User: I want to understand one surface of the ChrR Cupin-like domain-containing protein from Pseudomonadota, the face covered by a 69-residue minibinder. These are the starting sequences.
Target: MSVSTQLSLPDGLQGPPADIEWTPLREGVVAAWLYRDPDGGPAAAYLRYEPGARVPAHRHPGAEHIIVLAGEQEDEYGRYPSGSVIVNPPGSCHSVLSRTGCLVLIIWAQQVEFLESD
Starting binder: MSELKKKLLELRDKLKKQEFEKELAEFRDFLISQVEKGESPLSDETLVSIFETLDIAYDFYEKKKKKKQ

A model of the two together, with the target as the first chain:
């Protein structure tokens, strides 16, 4: 279950440098990694969603913290405008949609596991 | 003082000494500043969760530096 709180974010936490490198994560979503364990452990990244982009259902094996820097995203538990800090505790599942597009900073204790449609 | 608050303050002090990427360091510093002013809208549980996650990231980063040696 996602839990969210609003912060008034400082100017210095408004987004990555303009020249940061973006790599594809999935259709409509790109990531700029700050840290990434190639074995699926700790990571941090900016993610940028195009308007209408989705991330299908996935499980959080460790805590995931999402800071919405611009735009809005939503999941089954709520809608999260800019300034939201979202906590996805270990063992939680959700899927994500960004109708408007969004820019987020995410900090993972462990990277997510995608669930298969069975 | 509660055990959760003690954990929060211990993590705060630990994280202050750790090196992070600029963007994470700014986020860490912002949160710590709010805690020290008594102004954080985040619960102690949320703050501990974030700080533990940053501490895990730091340990991973330190392991990578040692492997390069």
């Amino acid at each position: 279950m996602s839990v969210s709180t609003q912060l008034s974010l400082p100017d210095g936490l408004q987004g990555p440098p303009a020249d940061i490198e973006w790599t594809p994560l999935r259709e409509g979503v790109v990531a700029a990694w700050l840290y990434r364990d190639p074995d699926g452990g700790p990571a941090a990244a900016y993610l940028r969603y195009e308007p209408g982009a989705r991330v299908p259902a996935h499980r959080h094996p460790g805590a995931e913290h999402i800071i919405v820097l611009a735009g809005e995203q939503e999941d089954e538990y709520g809608r999260y405008p800019s300034g939201s800090v979202i906590v996805n505790p270990p063992g939680s599942c959700h899927s994500v949609l960004s109708r408007t597009g969004c820019l987020v900073l995410i900090i993972w204790a462990q990277q997510v596991e995608f669930l298969e449609s069975d | 003082m509660s055990e959760l608050k003690k954990k929060l303050l211990e993590l705060r002090d630990k994280l202050k000494k750790q090196e992070f990427e600029k963007e994470l360091a700014e986020f860490r510093d912002f949160l710590i500043s709010q805690v020290e002013k008594g102004e954080s809208p985040l619960s102690d549980e949320t703050l501990v969760s974030i700080f533990e996650t940053l501490d895990i990231a730091y340990d991973f980063y330190e392991k990578k530096k040692k492997k390069k040696q």
What does the binder sit on?

Model: It covers a mostly apolar face. The target's strands supply Leu34, Tyr35, Ile67, Val85, Val87, Ile107 and Trp108, and its loops add Leu7, Pro10, Leu13 and Pro42. Polar spots include the target's His65, Arg36 and Asp37. The binder meets this with helix 2, helix 3 and the loop between them. Everything here, structures and binding effects alike, is computed; nothing has been measured.

User: Take F30I first. What does the binder's Phe30 do?

Model: Phe30, on helix 2, lies against the target's Leu7 and Pro10. The mutant ranks better than the start, so F30I is carried forward in the new reference. Ile30 keeps Pro10 and swaps Leu7 for the target's Leu13. A smaller apolar side chain probably suits this loop surface better than a broad ring.

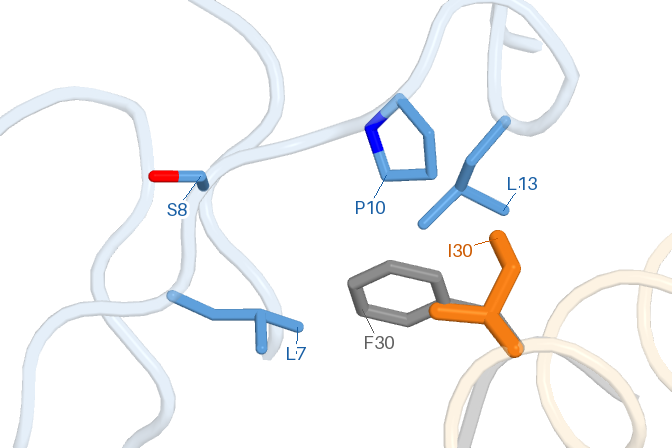
Close-up of F30I, with the old side chain gray, the new one orange and the target's Leu7, Ser8, Pro10 and Leu13 blue. Throughout, dashed lines are the polar contacts of just the one model drawn; the text follows the consensus of the predictions, so the two can differ.

User: Next come E26L and L54P together.

Model: The binder's Glu26 has no lasting target contact, while Leu54, on helix 3, touches the target's Ile107. The double mutant is expected to be a much weaker binder, and the reference stands. The model gives no pose reliable enough to read new contacts from. Proline tends to break helices, which may contribute, but the pair cannot be separated here.

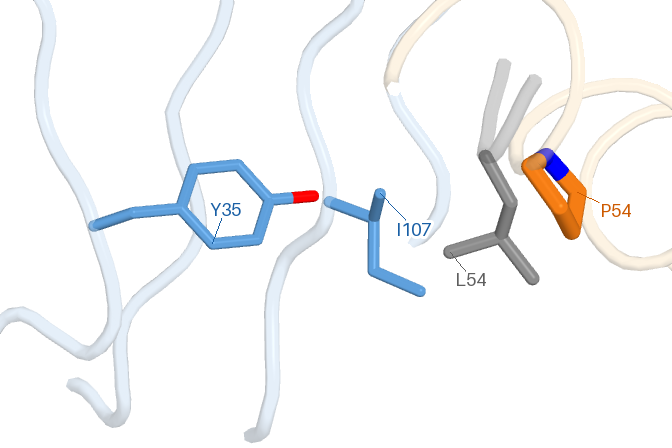
Close-up of L54P, the variant laid onto the earlier design's pose, with the target's Tyr35 and Ile107.

User: What about P41V, in the loop between the helices?

Model: In the reference, the binder's Pro41 touches the target's Leu7. The predicted effect of the mutation is strongly negative, so Pro41 stays. Val41 still reaches Leu7, but elsewhere the binder's Ser49 loses the target's His65 and Thr53 loses Trp108. One inference is that the loop misses proline's stiffness.

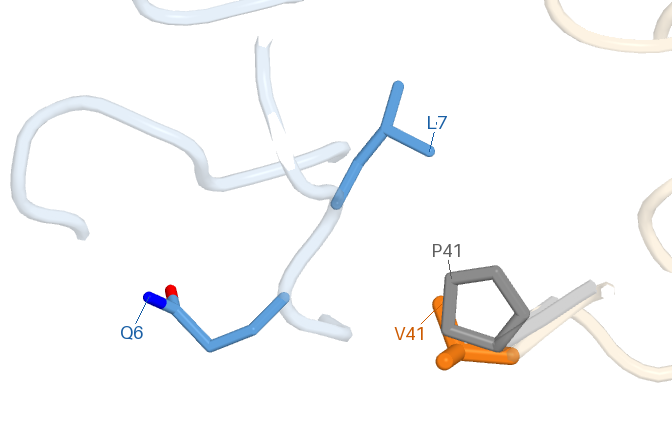
Close-up of P41V, with the target's Gln6 and Leu7.

User: And T46D, at helix 3?

Model: The binder's Thr46 rests on the target's Val87. T46D is computed to be highly unfavorable and is not kept. Asp46 still touches Val87, but a charged group is probably a poor neighbor for that apolar side chain. The binder's Leu24 and Phe27 also each lose a contact.

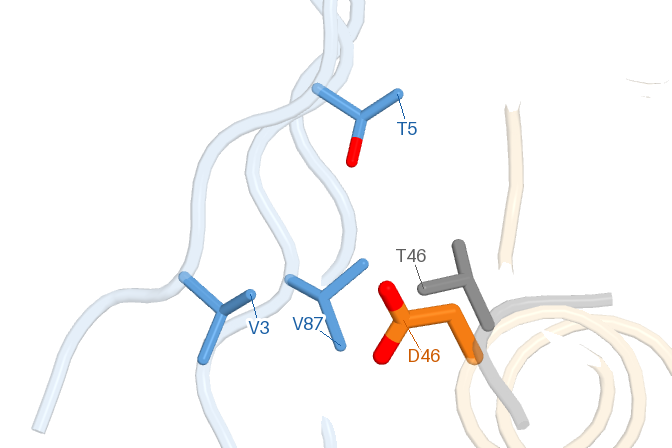
Close-up of T46D, with the target's Val3, Thr5 and Val87.

User: Now two larger side chains at once: L24W and T53F.

Model: The binder's Leu24 touches the target's Leu34, Tyr35, Leu105 and Ile107; its Thr53 touches His65, Ile107, Trp108 and Ala109. This mutant ranks worse than the reference, which is unchanged. The binder settles differently: Trp24 moves to the target's Leu13 and Tyr46, and Phe53 to Leu34, Ala44, Leu105 and Ile107. The added bulk may not fit the original arrangement, though neither mutation can be blamed alone.

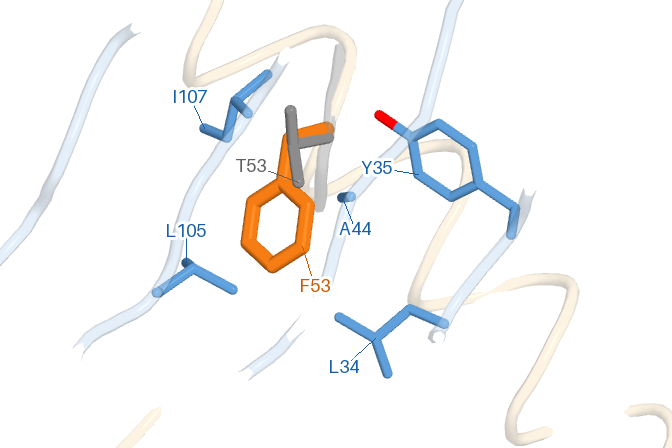
Close-up of T53F, the old binder laid onto the new pose, with the target's Leu34, Tyr35, Ala44, Leu105 and Ile107.

User: Back to the loop with P41L. Pro41 still starts from Leu7?

Model: Yes, the target's Leu7 is its contact. The mutant is expected to be a far weaker binder, and proline remains. Leu41 only grazes the target's Gln6 and Ser8, and the binder's Tyr61 loses a hydrogen bond to the backbone of Asp37. Leucine is also apolar, so greasiness alone does not seem to be what this position needs; proline's rigidity again looks relevant.

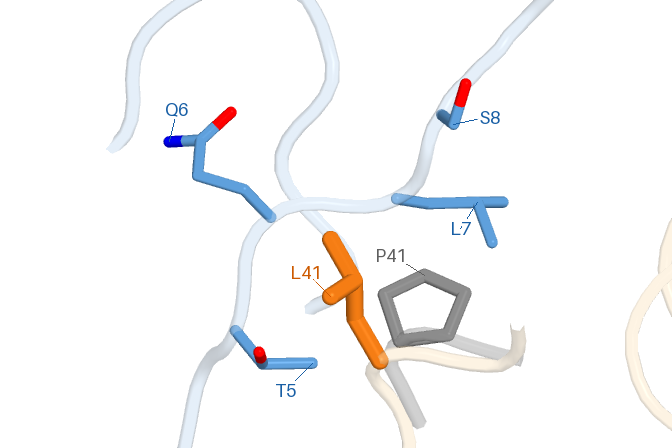
Close-up of P41L, with the target's Thr5, Gln6, Leu7 and Ser8.

User: Position 30 again, this time I30T.

Model: The binder's Ile30 touches the target's Pro10 and Leu13. The predicted effect of threonine is negative, and large, so isoleucine stays. Thr30 keeps Pro10 but loses Leu13. Its smaller, more polar side chain likely gives this apolar patch less to hold.

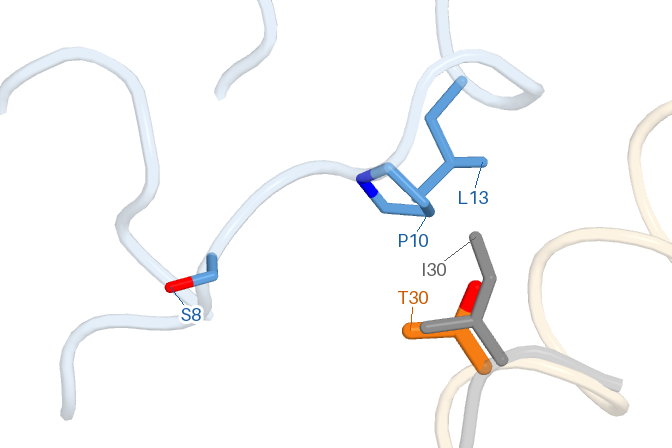
Close-up of I30T, with the target's Ser8, Pro10 and Leu13.

User: How about L24N with E26T?

Model: The binder's Leu24 spans the target's Leu34, Tyr35, Leu105 and Ile107, while Glu26 makes no lasting contact. Together the mutations rank far worse, and neither is adopted. Asn24 has only slight contact with Tyr35 and Ile107, though Thr26 gains Leu13. Polar asparagine is probably ill suited to the apolar site, but Thr26 may also matter.

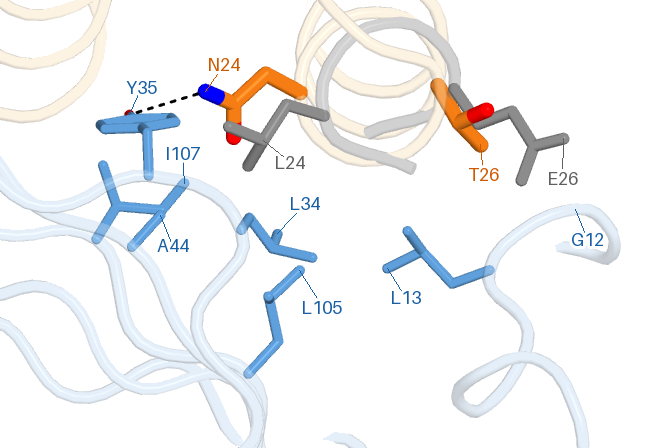
Close-up of L24N and E26T, with the target's Gly12, Leu13, Leu34, Tyr35, Ala44, Leu105 and Ile107.

User: Then E23R and L54F?

Model: The binder's Glu23 touches the target's Pro17, Leu34 and Tyr46, and Leu54 touches Ile107. This pair is computed to be very unfavorable; the reference holds. Arg23 gains hydrogen bonds to the backbone of the target's Trp33 and Leu34, and Phe54 keeps Ile107. However, the pose shifts and the binder's Leu24 loses Leu34 and Leu105. That loss of apolar contact may outweigh the new bonds.

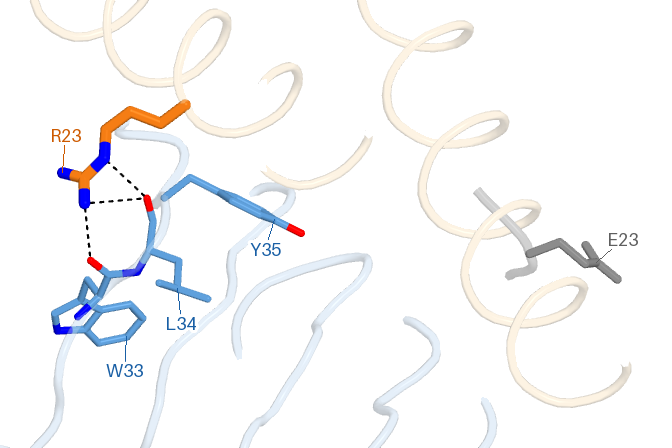
Close-up of E23R, the old binder laid onto the new pose, with the target's Trp33, Leu34 and Tyr35.

User: What does E26L do on its own?

Model: It replaces a binder glutamate that has no lasting target contact. The single mutant is expected to be a much weaker binder, so Glu26 stays. Leu26 does gain the target's Gly12 and Leu13, while the binder's Leu24 loses Leu105 and Leu42 loses Val85. The contacts do not clearly explain so large a drop. It also means L54P need not be the only cause of the earlier double mutant's result.

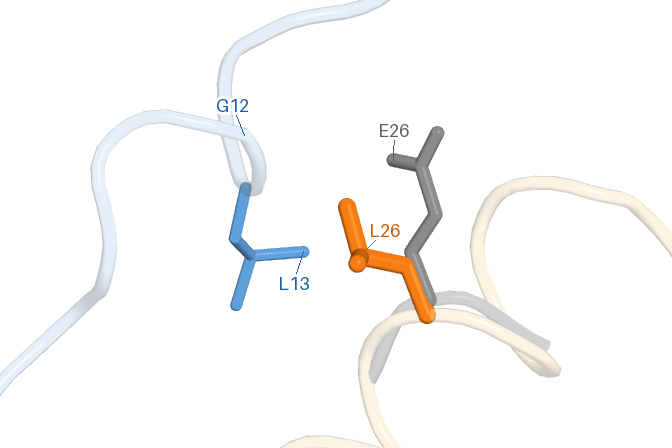
Close-up of E26L, with the target's Gly12 and Leu13.

User: Consider I30F with T46E.

Model: The binder's Ile30 sits on the target's Pro10 and Leu13, and Thr46 on Val87. The combination ranks worse, and the reference is kept. Phe30 reaches Leu7, Ser8 and Pro10; Glu46 keeps Val87 and adds a hydrogen bond to Thr5. Phenylalanine's bulk and glutamate's charge beside Val87 are both plausible costs, and this mutant cannot divide them.

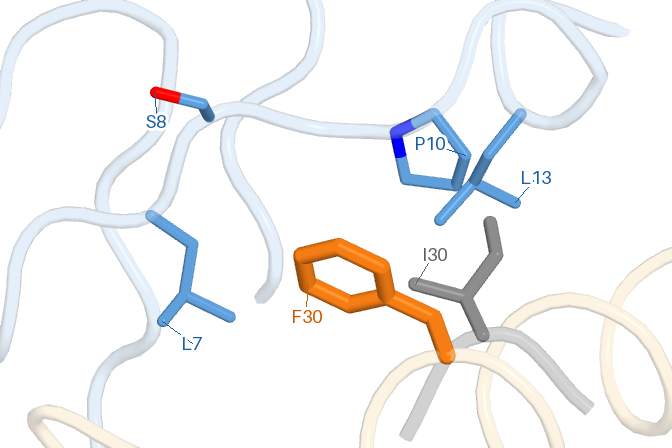
Close-up of I30F, with the target's Leu7, Ser8, Pro10 and Leu13.

User: And E23V with L54Y?

Model: The binder's Glu23 contacts the target's Pro17, Leu34 and Tyr46; Leu54 contacts Ile107. The predicted effect is neutral, about level with the reference, which is retained. Val23 touches Leu13, Tyr46 and Leu105, and Tyr54 keeps Ile107. Gains and losses elsewhere may offset each other, so these positions seem to tolerate this pair.

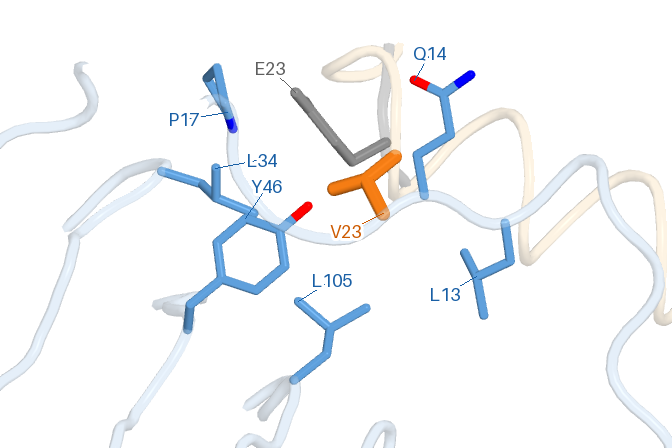
Close-up of E23V, with the target's Leu13, Gln14, Pro17, Leu34, Tyr46 and Leu105.

User: What of T53D plus I56V?

Model: The binder's Thr53 touches the target's His65, Ile107, Trp108 and Ala109, and Ile56 lightly meets Pro42 and Ala109. The double mutant ranks far worse and is dropped. The pose changes: Asp53 only skims Ala63, His65 and Ala109, and Val56 has no lasting contact. A charge near Ile107 and Trp108 is a likely problem, but I56V may share in the loss.

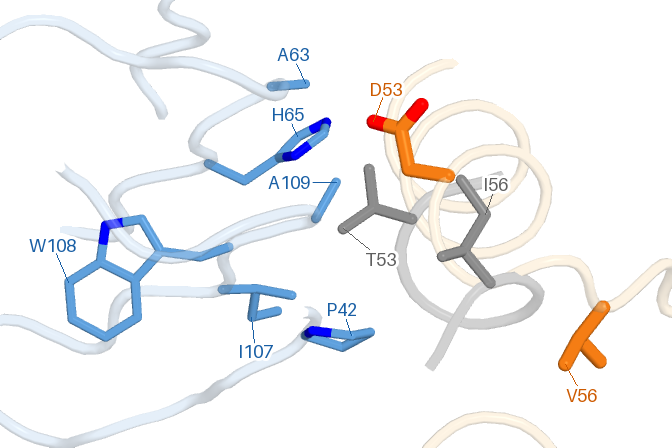
Close-up of T53D and I56V, with the target's Pro42, Ala63, His65, Ile107, Trp108 and Ala109.

User: Now L54M and A57L, both on helix 3.

Model: The binder's Leu54 touches the target's Ile107, and Ala57 touches Tyr35. This mutant is expected to be a stronger binder than the reference, so both mutations are carried forward alongside F30I. Leu57 keeps Tyr35 and adds Pro42 and Ala43, whereas Met54 has no lasting contact. The larger apolar side chain at 57 is a plausible source of the gain, though the pair is untested separately.

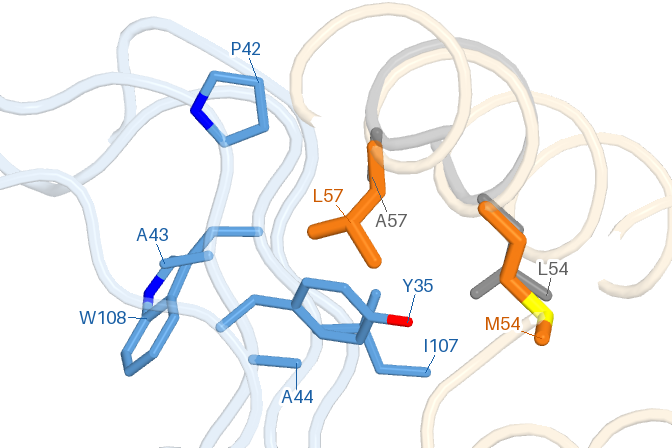
Close-up of A57L and L54M, with the target's Tyr35, Pro42, Ala43, Ala44, Ile107 and Trp108.

User: From that reference, what about I30M and Y61L?

Model: The binder's Ile30 touches the target's Pro10, Gly12 and Leu13. Tyr61 touches Tyr35, Arg36 and Pro42, and its side chain hydrogen-bonds to the backbone of Arg36, Asp37 and Pro42. The predicted effect is strongly negative, and both residues stay. No dependable pose shows the new contacts. Leucine cannot make tyrosine's side-chain hydrogen bonds, a likely cost, but I30M is not ruled out.

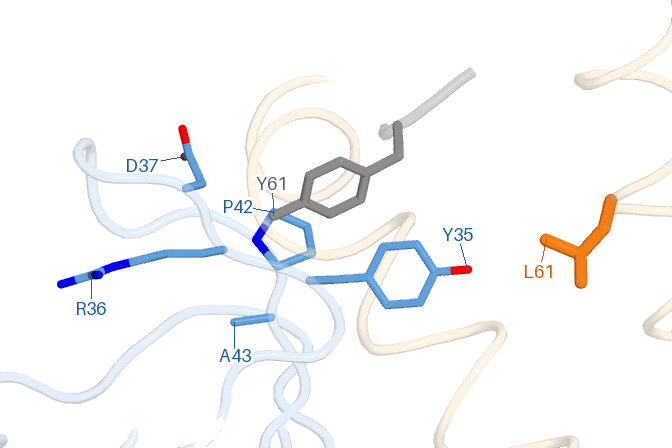
Close-up of Y61L, the variant laid onto the earlier design's pose, with the target's Tyr35, Arg36, Asp37, Pro42 and Ala43.

User: L24F and L31R?

Model: The binder's Leu24 now touches the target's Tyr35 and Ile107, and Leu31 just reaches Pro10. The pair is computed to be highly unfavorable and is rejected. Again there is no pose to trust. Phenylalanine's size at 24 or arginine's charge at 31 could be responsible; the result does not say which.

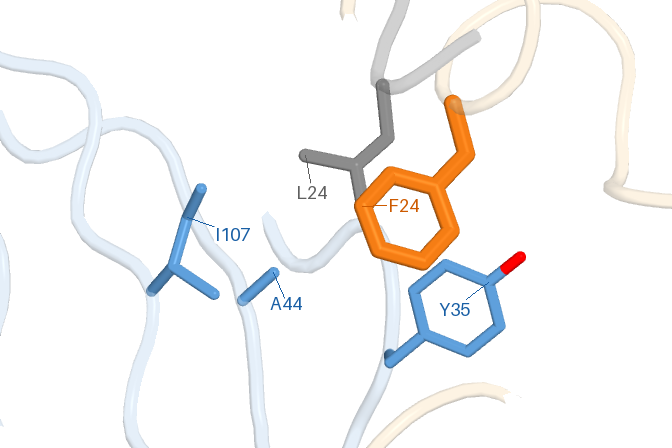
Close-up of L24F, the variant laid onto the earlier design's pose, with the target's Tyr35, Ala44 and Ile107.

User: L42Y with F60E?

Model: The binder's Leu42 touches the target's Leu7 and Val85, and Phe60 touches Asp37 and Pro42. This mutant ranks far below the reference, which is unchanged. Tyr42 keeps only Val85. Glu60 retains Pro42 but places a negative charge near the target's negative Asp37, a probable repulsion. L42Y may contribute too.

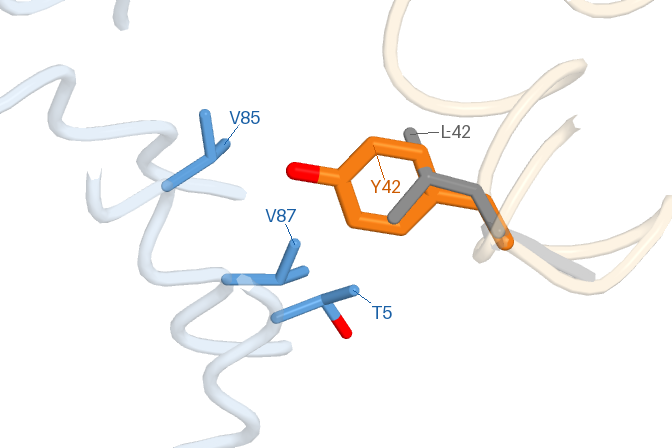
Close-up of L42Y, the old binder laid onto the new pose, with the target's Thr5, Val85 and Val87.

User: And E21Q with E26W?

Model: The binder's Glu21 touches the target's Tyr35 and makes a backbone hydrogen bond to it; Glu26 slightly touches Gln14. The mutant is expected to be a weaker binder, so both glutamates remain. Gln21 keeps those interactions and adds a side-chain hydrogen bond to the backbone of Leu34, while Trp26 gains Leu13. The binder's Phe27 loses Leu13 and Leu105, but the contacts do not settle the cause.

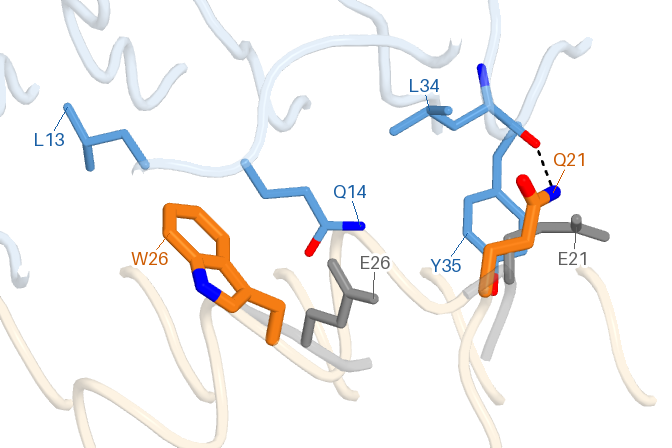
Close-up of E21Q and E26W, with the target's Leu13, Gln14, Leu34 and Tyr35.

User: What about E19W and L57P?

Model: The binder's Glu19 grazes the target's Tyr35, and Leu57 touches Tyr35, Pro42 and Ala43. The predicted effect is negative and large; neither mutation is adopted. The model offers no reliable pose. Proline within helix 3 probably disturbs the helix, though E19W is not cleared.

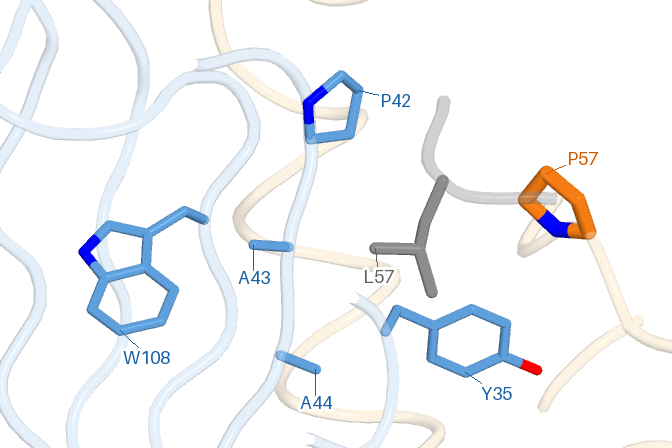
Close-up of L57P, the variant laid onto the earlier design's pose, with the target's Tyr35, Pro42, Ala43, Ala44 and Trp108.

User: Which design ends up best, and what does this target want from a binder?

Model: The best carries F30I, L54M and A57L, and is predicted to be a far stronger binder than the start.
Final binder: MSELKKKLLELRDKLKKQEFEKELAEFRDILISQVEKGESPLSDETLVSIFETMDILYDFYEKKKKKKQ

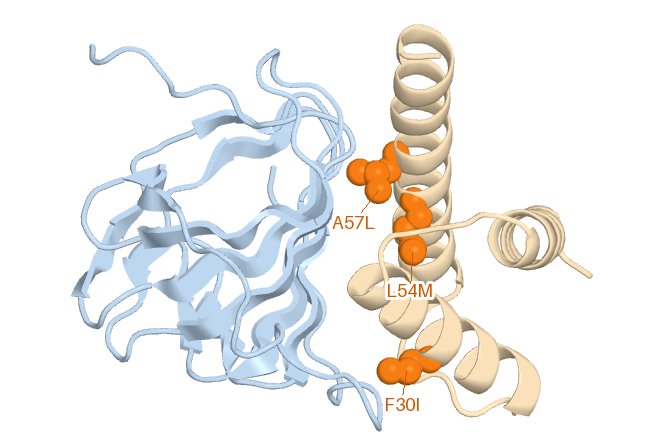
The whole final complex, target pale blue and binder pale orange, with the side chains that differ from the start as orange spheres.

The predictions favor apolar side chains over most of this face. At binder position 30, isoleucine ranks above phenylalanine and threonine when each is compared alone; methionine is tested only in a pair. Leucine suits position 24, where tryptophan, asparagine and phenylalanine all appear in losing pairs. Leucine at 57 looks useful beside the target's Tyr35, Pro42 and Ala43, although its gain arrives with L54M. Position 54 itself seems less decisive.

Proline is favored at 41, since valine and leucine each fall far behind. Small, uncharged threonine fits 46 and 53: aspartate alone is costly at 46, and the evidence at 53 comes from pairs. Glu26 is best left alone, even though leucine there gains contacts.

Near the target's Arg36 and Asp37, the predictions favor keeping Tyr61 for its hydrogen bonds, Phe60 against Pro42, and Lys64 for its salt bridge with Asp37. Avoid negative charge beside Asp37, charge against the apolar strands, and proline inside helix 3, remembering that the evidence on Tyr61, Phe60 and helix prolines comes from paired mutations and that Lys64 is never varied.